# Fitting an antibody to a Polaribacter protein

A phenylalanine on a target loop sits among side chains from all three heavy-chain binding loops (CDRs) of an antibody Fv. It belongs to a carboxypeptidase regulatory-like domain-containing protein from Polaribacter.

Target: MKSLKIIAILSFLFFLNRCEDNSNDKELIICTQNFVYGLAINLTEKTTANPINGNIIIVAKDGNYEETLENSDPNMSFYGAGERKGTYIVTVTADNYKTFVSEPIIVTADECHVTTEKRTFELELK

Starting antibody: VH: QVQLVQSGAEVKKPGASVKVSCKASGYTFISSLIHWVRQAPGQGLEWMGRIIINDGDIKYAPRLQDRVTMTRDTSTSTVYMELSSLRSEDTAVYYCARQINSPLLKDYWGQGTTVTVSS VL: DVVMTQSPLSLPVTLGQPASISCKSSQSLVDSNGDTQLNWFQQRPGQSPRRLIYEASNRDSGVPDRFSGSGSGTDFTLKISRVEAEDVGVYYCMQSFQSPITFGQGTRLEIK

Modelled complex:
Amino acid sequence: MKSLKIIAILSFLFFLNRCEDNSNDKELIICTQNFVYGLAINLTEKTTANPINGNIIIVAKDGNYEETLENSDPNMSFYGAGERKGTYIVTVTADNYKTFVSEPIIVTADECHVTTEKRTFELELK
Amino acid sequence: QVQLVQSGAEVKKPGASVKVSCKASGYTFISSLIHWVRQAPGQGLEWMGRIIINDGDIKYAPRLQDRVTMTRDTSTSTVYMELSSLRSEDTAVYYCARQINSPLLKDYWGQGTTVTVSS
Amino acid sequence: DVVMTQSPLSLPVTLGQPASISCKSSQSLVDSNGDTQLNWFQQRPGQSPRRLIYEASNRDSGVPDRFSGSGSGTDFTLKISRVEAEDVGVYYCMQSFQSPITFGQGTRLEIK
């Protein structure tokens, strides 16, 4: 009885000790120091394809995470999800336009940066 | 609109530590990164490090990594830089800056914090 | 570390004339996407720096079109087509290709 229990314990520990990772594949990965956005959102008016004027608010949500996207100039792309993976639902509100809600947008990353997901949304007048 | 407001000037003795704060407003703080850059009197710019706000990922300049600590407080939208074991050559203006390495979106800088280290 | 070397370090210019500032990196700044991780900053007297150019040639929002950046690989140039009084200050190139991020020594632009 005692010897059988000892053999079983040693065999189990022996199997655990054989799990070795003989590669350190994260060594020597060199990434650029740029800050990459996961979302790049353009807006156009559905009937005219013209840029949207007025107050624009674009919110991206991934579960409990929420951010407001930014742009540098009027009529330029809105950016967010900086170096952040996730599955985003994007909501656009703008003066005189119906609220737009996107399909889920999946932002992925490699070891260095997210891959930017570009979208153009067409807004409808109220 | 976007503002980065830094804590006031500091006078320190060699061997002391200094902690500079940088409070952000006017944008979604957690979706950005903050750099710290210093400038000794009459000298150029020296990058000290940066912190990505959403996950707290940090890179330090290797020359400073044993003496610099960066932290963030998302509840107050504030980033901190602490430099320990101060020397006279640490006398500089210390800047926080948003996203100086980000294509497409504009950079914003704090007003600078003068730290003077003198015996 | 990537060494950034600017020339000239002092640049007196007659108002209304062009100015040209050189920046050389100790290695290529072109990433795997073909983008060049080179930025130009302006620091006016008594002010914080601001970025003028990203990715070697793209002007930031609100930067006058008299500023232009060019170059690739290791050799870069910032040009001001017509210097104005407000352009007085120190100009820095900066690489964001690899850590640590490094700046050139600066070029002081003055009106003579």
């Amino acid at each position: 009885m005692k010897s059988l229990k000892i053999i079983a314990i040693l065999s189990f520990l022996f199997f655990l000790n054989r799990c070795e990772d003989n590669s350190n594949d994260k060594e020597l990965i060199i990434c650029t120091q740029n800050f990459v956005y996961g979302l790049a959102i353009n807006l156009t008016e559905k009937t005219t394809a013209n840029p949207i004027n007025g107050n624009i608010i674009i919110v991206a949500k991934d579960g409990n995470y929420e951010e407001t996207l930014e742009n540098s100039d009027p009529n330029m792309s809105f950016y967010g999800a900086g170096e952040r993976k996730g599955t985003y639902i994007v909501t656009v509100t703008a003066d005189n336009y119906k609220t737009f809600v996107s399909e889920p947008i999946i932002v992925t990353a490699d070891e260095c940066h997210v891959t930017t997901e570009k979208r153009t949304f067409e807004l409808e007048l109220k | 609109q976007v503002q980065l407001v830094q804590s006031g000037a500091e006078v320190k003795k060699p061997g002391a530590s200094v902690k500079v704060s940088c409070k952000a407003s006017g944008y979604t703080f957690i979706s950005s990164l903050i750099h710290w850059v210093r400038q000794a009197p009459g000298q150029g710019l020296e990058w000290m490090g940066r912190i990505i706000i959403n996950d707290g990922d940090i890179k330090y300049a290797p020359r400073l990594q044993d003496r610099v600590t960066m932290t963030r407080d998302t509840s107050t939208s504030t980033v901190y830089m602490e430099l320990s074991s101060l020397r006279s050559e640490d006398t500089a203006v210390y800047y926080c800056a948003r996203q100086i390495n980000s294509p497409l979106l504009k950079d914003y800088w704090g007003q600078g914090t003068t730290v003077t280290v003198s015996s | 570390d990537v060494v950034m070397t600017q020339s000239p370090l002092s640049l007196p210019v007659t108002l209304g004339q062009p100015a040209s500032i050189s920046c050389k990196s100790s290695q290529s700044l072109v990433d795997s996407n073909g983008d060049t991780q080179l930025n130009w900053f302006q620091q006016r007297p008594g002010q914080s720096p601001r970025r003028l150019i990203y990715e070697a040639s793209n002007r930031d929002s609100g930067v006058p079109d008299r500023f232009s950046g060019s170059g690739s690989g290791t050799d870069f140039t910032l040009k001001i087509s017509r210097v104005e009084a407000e352009d007085v200050g120190v100009y820095y190139c900066m690489q964001s290709f690899q850590s640590p991020i490094t700046f050139g020594q600066g070029t002081r632009l003055e009106i003579k």

That residue is Phe35. Antibody residues are marked heavy or light and numbered sequentially along each chain; unmarked residues are the target's. Each step mutates the working design, the best so far. All structures and binding outcomes here come from prediction rather than experiment.

## Step 1: heavy Lys59Tyr and Arg98Asp

Problem: Heavy Lys59 in CDR-H2 rests against Gln33, and heavy Arg98 in CDR-H3 forms a salt bridge with Glu70. What happens when they become tyrosine and aspartate, respectively?

Solution: The variant ranks far worse and is dropped. Neither new residue keeps a steady target contact. Putting a negative charge near Glu70 is a plausible cause, but the two mutations are not tested separately.

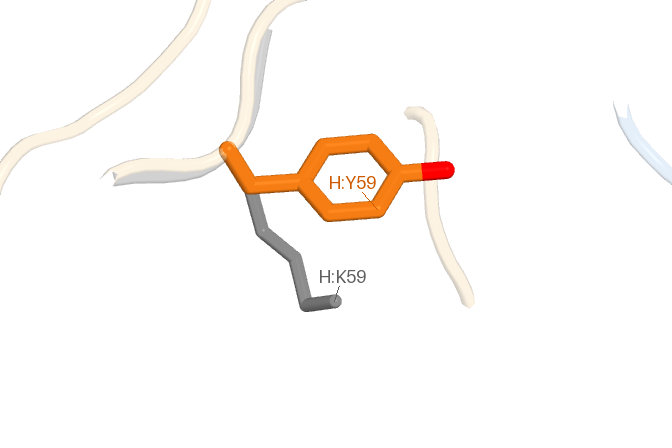
Heavy Lys59Tyr, with the old side chain (gray) overlaid on the new pose (side chain orange) and no target residue (blue in close-ups) near enough to draw. Only one of the repeated predictions is pictured each time, with dashes for its possible hydrogen bonds; only those that persist from model to model count as bonds in the text.

## Step 2: light Ser99Ala

Problem: Light Ser99 in CDR-L3 touches Gln33. What does removing its hydroxyl do?

Solution: The ranking is about level, so serine stays. Alanine touches Gln33 too, suggesting that the hydroxyl contributes little.

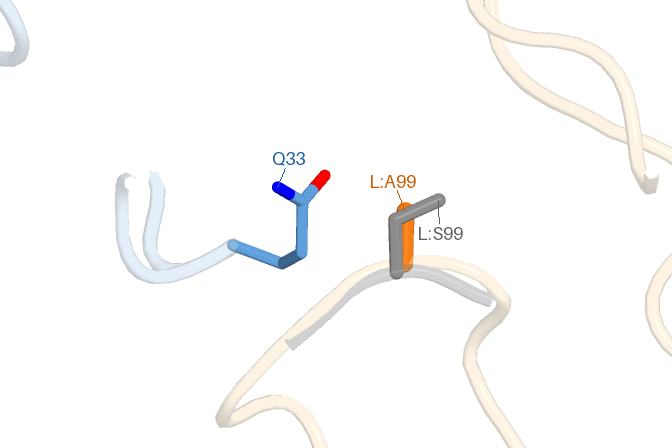
Light Ser99Ala beside target Gln33.

## Step 3: heavy Arg50Met

Problem: Heavy Arg50 in CDR-H2 only grazes Gln33. How does uncharged methionine compare?

Solution: It ranks about the same and is not kept. Methionine settles against Gln33, but heavy Leu104 and Leu105 lose contacts with Ser72, so gains and losses may cancel.

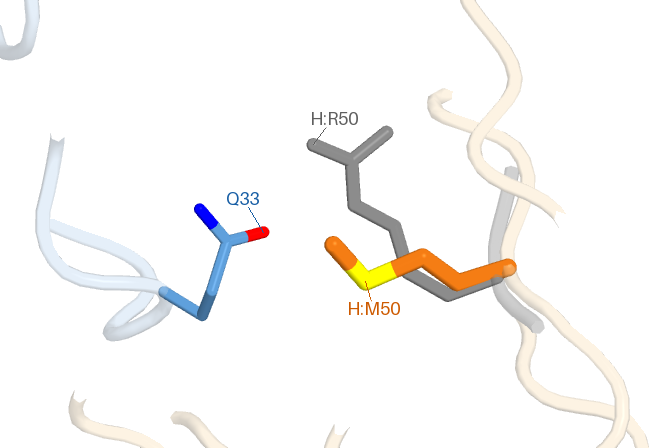
Heavy Arg50Met beside target Gln33.

## Step 4: heavy Ser31Met

Problem: Heavy Ser31 in CDR-H1 lies against Glu67. How does a longer, hydrophobic side chain fare?

Solution: This is a poorer predicted binder, and serine remains. Methionine still touches Glu67 but finds no new partner. It probably adds bulk beside an acidic surface without any polar interaction to compensate.

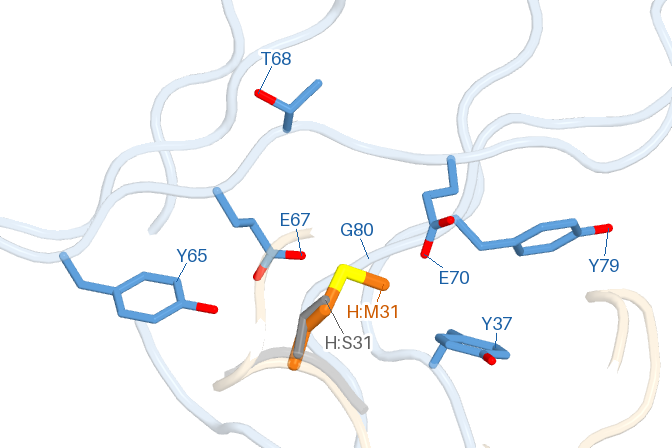
Heavy Ser31Met amid target residues including Glu67, Thr68 and Glu70.

## Step 5: heavy Thr28Tyr

Problem: Heavy Thr28 in CDR-H1 contacts Glu67 and hydrogen-bonds to the Thr68 backbone. What does tyrosine do here?

Solution: It ranks worse and is set aside. The ring lies against Glu66 and Glu67, but the Thr68 bond disappears, and heavy Ile30 leaves Tyr65. Threonine's short reach likely suits this strand better.

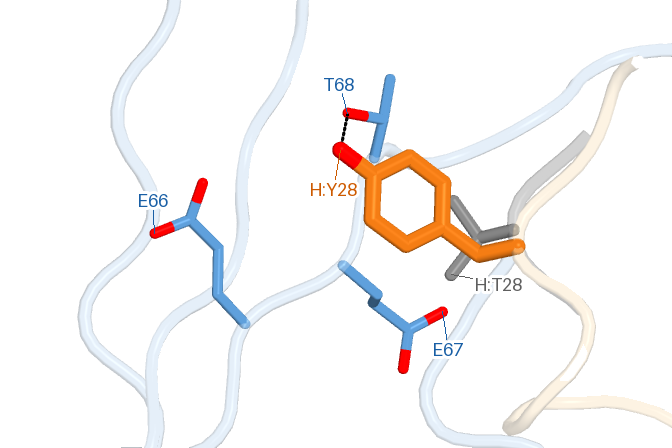
Heavy Thr28Tyr along target Glu66, Glu67 and Thr68.

## Step 6: heavy Tyr27Leu

Problem: Heavy Tyr27 in CDR-H1 just brushes Glu70. Does exchanging it for leucine matter?

Solution: The ranking hardly moves, and tyrosine stays. Leucine's contact with Glu70 is similarly faint, which suggests a peripheral position.

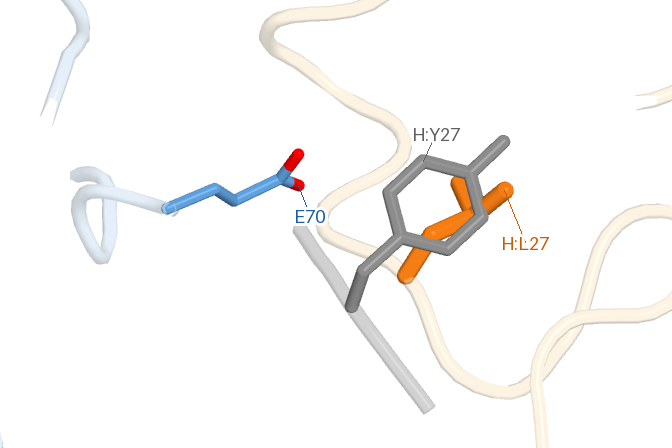
Heavy Tyr27Leu near target Glu70.

## Step 7: heavy Leu105Lys

Problem: Heavy Leu105 in CDR-H3 nestles among Tyr37, Glu70, Asn71, Ser72 and Tyr79. How does a positively charged lysine compare?

Solution: The design ranks worse, so leucine is retained. Lysine gains a salt bridge with Glu70 and a hydrogen bond to the Tyr79 backbone, but loses Asn71 and Ser72. Two hydrogen bonds to Ser72 from other residues also go. Stripping water from a charge beside two aromatic rings may cost more than the new bonds repay.

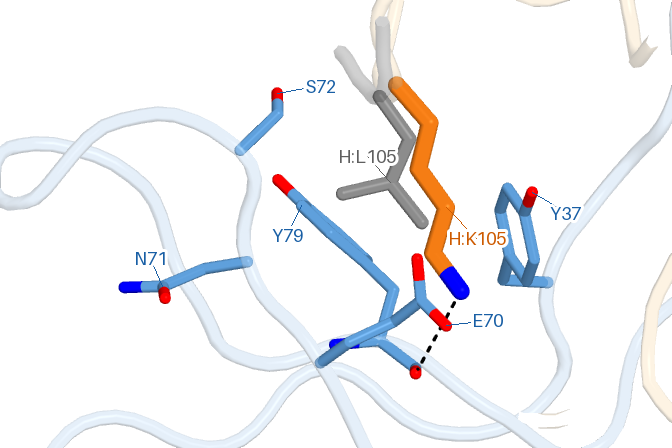
Heavy Leu105Lys among target Tyr37, Glu70, Asn71, Ser72 and Tyr79.

## Step 8: light Phe97Met

Problem: Light Phe97 in CDR-L3 leans on Thr32. What follows when flexible methionine replaces the ring?

Solution: Predicted binding is roughly unchanged, and phenylalanine stays. Methionine merely skims Cys31, Thr32 and Gln33, so the ring's firmer contact seems dispensable.

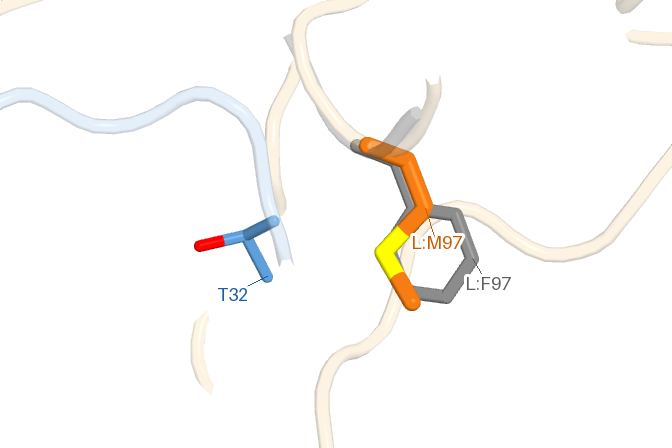
Light Phe97Met beside target Thr32.

## Step 9: light Ser96Leu

Problem: Light Ser96 in CDR-L3 shares a backbone-to-backbone hydrogen bond with Gln33. Does a leucine side chain make a difference?

Solution: The variant ranks better and becomes the working design. Leucine keeps the bond and fits against Gln33 and Asn34. It probably fills space that serine leaves open, although several contacts shift elsewhere too.

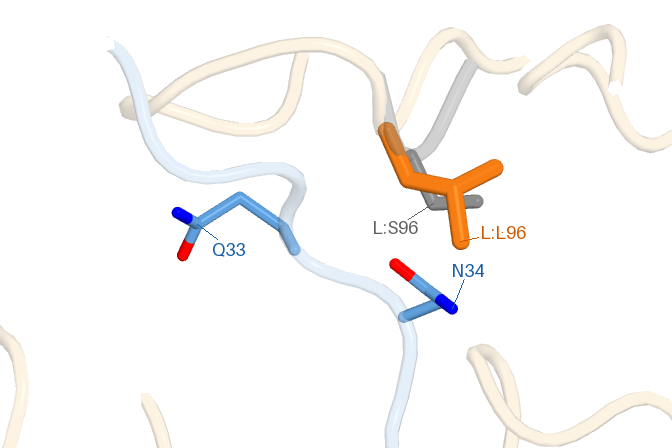
Light Ser96Leu beside target Gln33 and Asn34.

## Step 10: heavy Asn54His and light Asp35Tyr

Problem: Heavy Asn54 in CDR-H2 touches Tyr65 and Arg84 and hydrogen-bonds to the Gly82 backbone. Light Asp35 in CDR-L1 has no lasting target contact. How do histidine and tyrosine, respectively, fare?

Solution: Together they give a better predicted binder, and both are carried forward. Histidine loses Tyr65, stays against Arg84 and bonds to the backbones of both Gly82 and Glu83. Light Tyr35 finds no steady partner. The added hydrogen bond may help, but neither mutation can be credited alone.

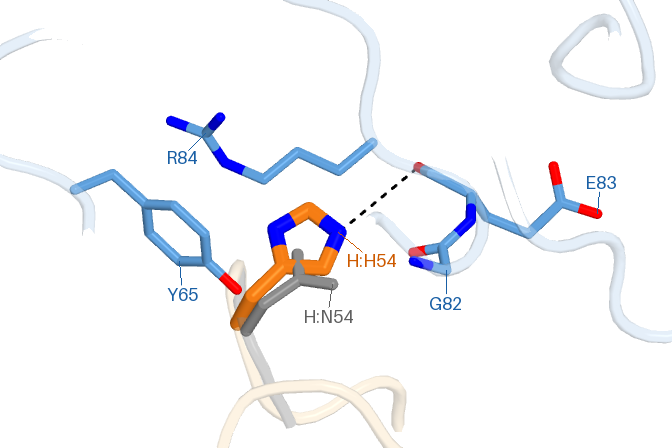
Heavy Asn54His with target Tyr65, Gly82, Glu83 and Arg84.

## Step 11: heavy Leu104Tyr

Problem: Heavy Leu104 in CDR-H3 now touches Tyr37 and Tyr79, while its backbone bonds to Ser72. What does an aromatic replacement do?

Solution: Tyrosine ranks better and joins the working design. It keeps both aromatic neighbors and reaches Met76, though its backbone bond to Ser72 is lost. Light Ser61 regains a bond to Ser72 that disappeared in step 9. The broader ring likely covers this hydrophobic patch more fully.

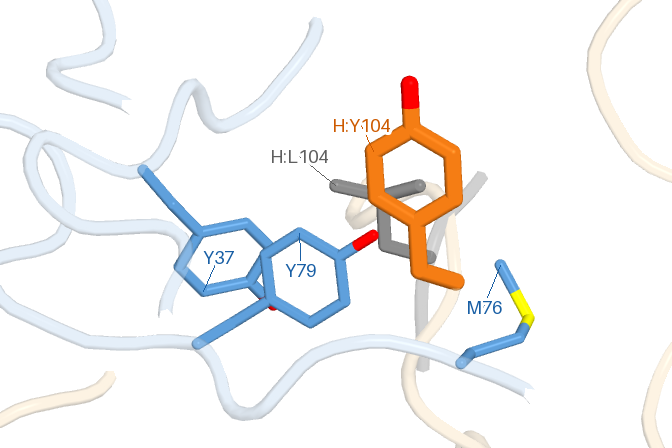
Heavy Leu104Tyr with target Tyr37, Met76 and Tyr79.

## Step 12: heavy Ser31Lys

Problem: Heavy Ser31 still rests on Glu67. How does lysine fare in this CDR-H1 position?

Solution: The result is about a tie, so serine stays. Lysine forms salt bridges with Glu67 and Glu70 and bonds to the Thr68 and Tyr79 backbones. These interactions, which methionine lacks, may only just offset the cost of confining a long side chain.

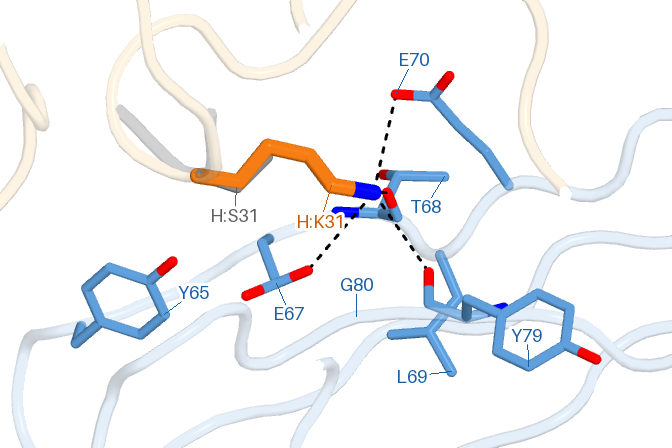
Heavy Ser31Lys amid target residues including Glu67, Thr68, Glu70 and Tyr79.

## Step 13: light Ser61His

Problem: Light Ser61 in CDR-L2 touches Ser72 and bonds to its backbone. What changes with histidine?

Solution: It ranks much the same and is not adopted. The ring spans Ser72, Asp73 and Pro74 but gives up the hydrogen bond, apparently an even trade.

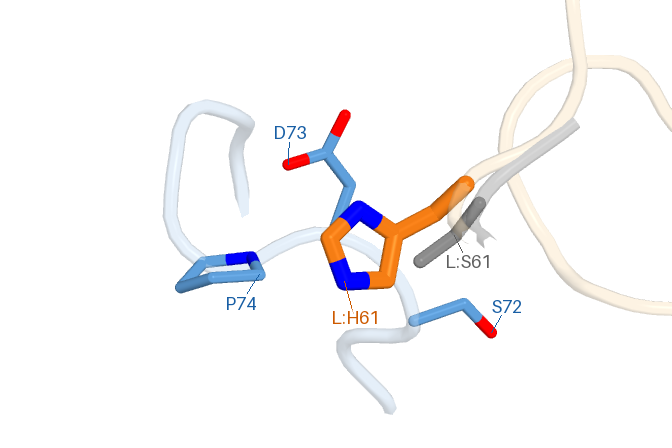
Light Ser61His beside target Ser72, Asp73 and Pro74.

## Step 14: heavy Ser32Asn and light Phe97Leu

Problem: Heavy Ser32 in CDR-H1 scarcely reaches Phe35, while light Phe97 in CDR-L3 rests on Thr32. What happens with asparagine and leucine, respectively?

Solution: Little changes in the ranking, and neither is kept. Asparagine bonds to Tyr37 as heavy Ser102 loses its own bond there, perhaps a simple exchange. Leucine only brushes the stretch from Ile30 to Gln33, much as methionine does.

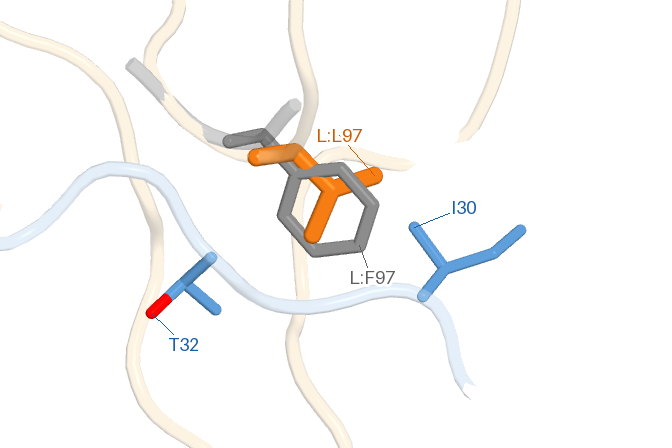
Light Phe97Leu near target Ile30 and Thr32.

## What this target wants

The best design, from step 11, carries heavy Asn54His and Leu104Tyr with light Asp35Tyr and Ser96Leu. It ranks far better than the start, and its interface is predicted with confidence.

Final antibody: VH: QVQLVQSGAEVKKPGASVKVSCKASGYTFISSLIHWVRQAPGQGLEWMGRIIIHDGDIKYAPRLQDRVTMTRDTSTSTVYMELSSLRSEDTAVYYCARQINSPYLKDYWGQGTTVTVSS VL: DVVMTQSPLSLPVTLGQPASISCKSSQSLVDSNGYTQLNWFQQRPGQSPRRLIYEASNRDSGVPDRFSGSGSGTDFTLKISRVEAEDVGVYYCMQLFQSPITFGQGTRLEIK

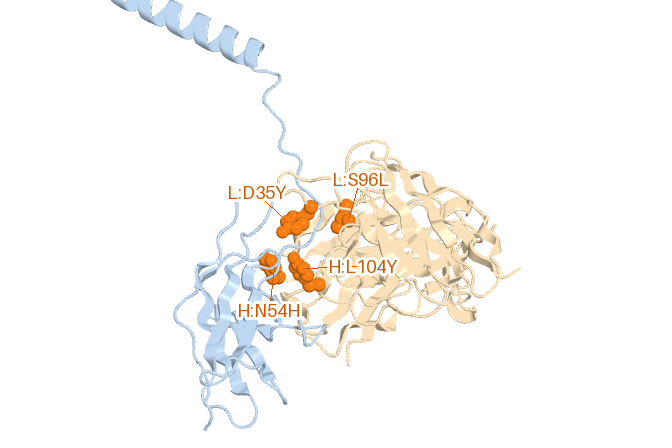
The final complex, with the target pale blue, the antibody pale orange and the mutated side chains as orange spheres.

The predictions favor hydrophobic side chains over the target's Tyr37 and Tyr79, with tyrosine at heavy 104 and leucine at heavy 105. They also favor leucine at light 96, against Gln33 and Asn34. Phe35 stays held by heavy Leu33, heavy Ile52 and the backbone of heavy Asn101, although no step tests those positions.

At the polar contacts, the predictions favor a short hydrogen-bonding threonine at heavy 28. Paired mutations give less certain support for keeping heavy Arg98 and Lys59, and for heavy His54 together with light Tyr35.

The changes to avoid, by these predictions, are lysine at heavy 105, tyrosine at heavy 28, methionine at heavy 31 and probably an acid facing Glu70. New salt bridges do not improve predicted binding in either case seen here, whereas the clearest gains come from extending packing at light 96 and heavy 104.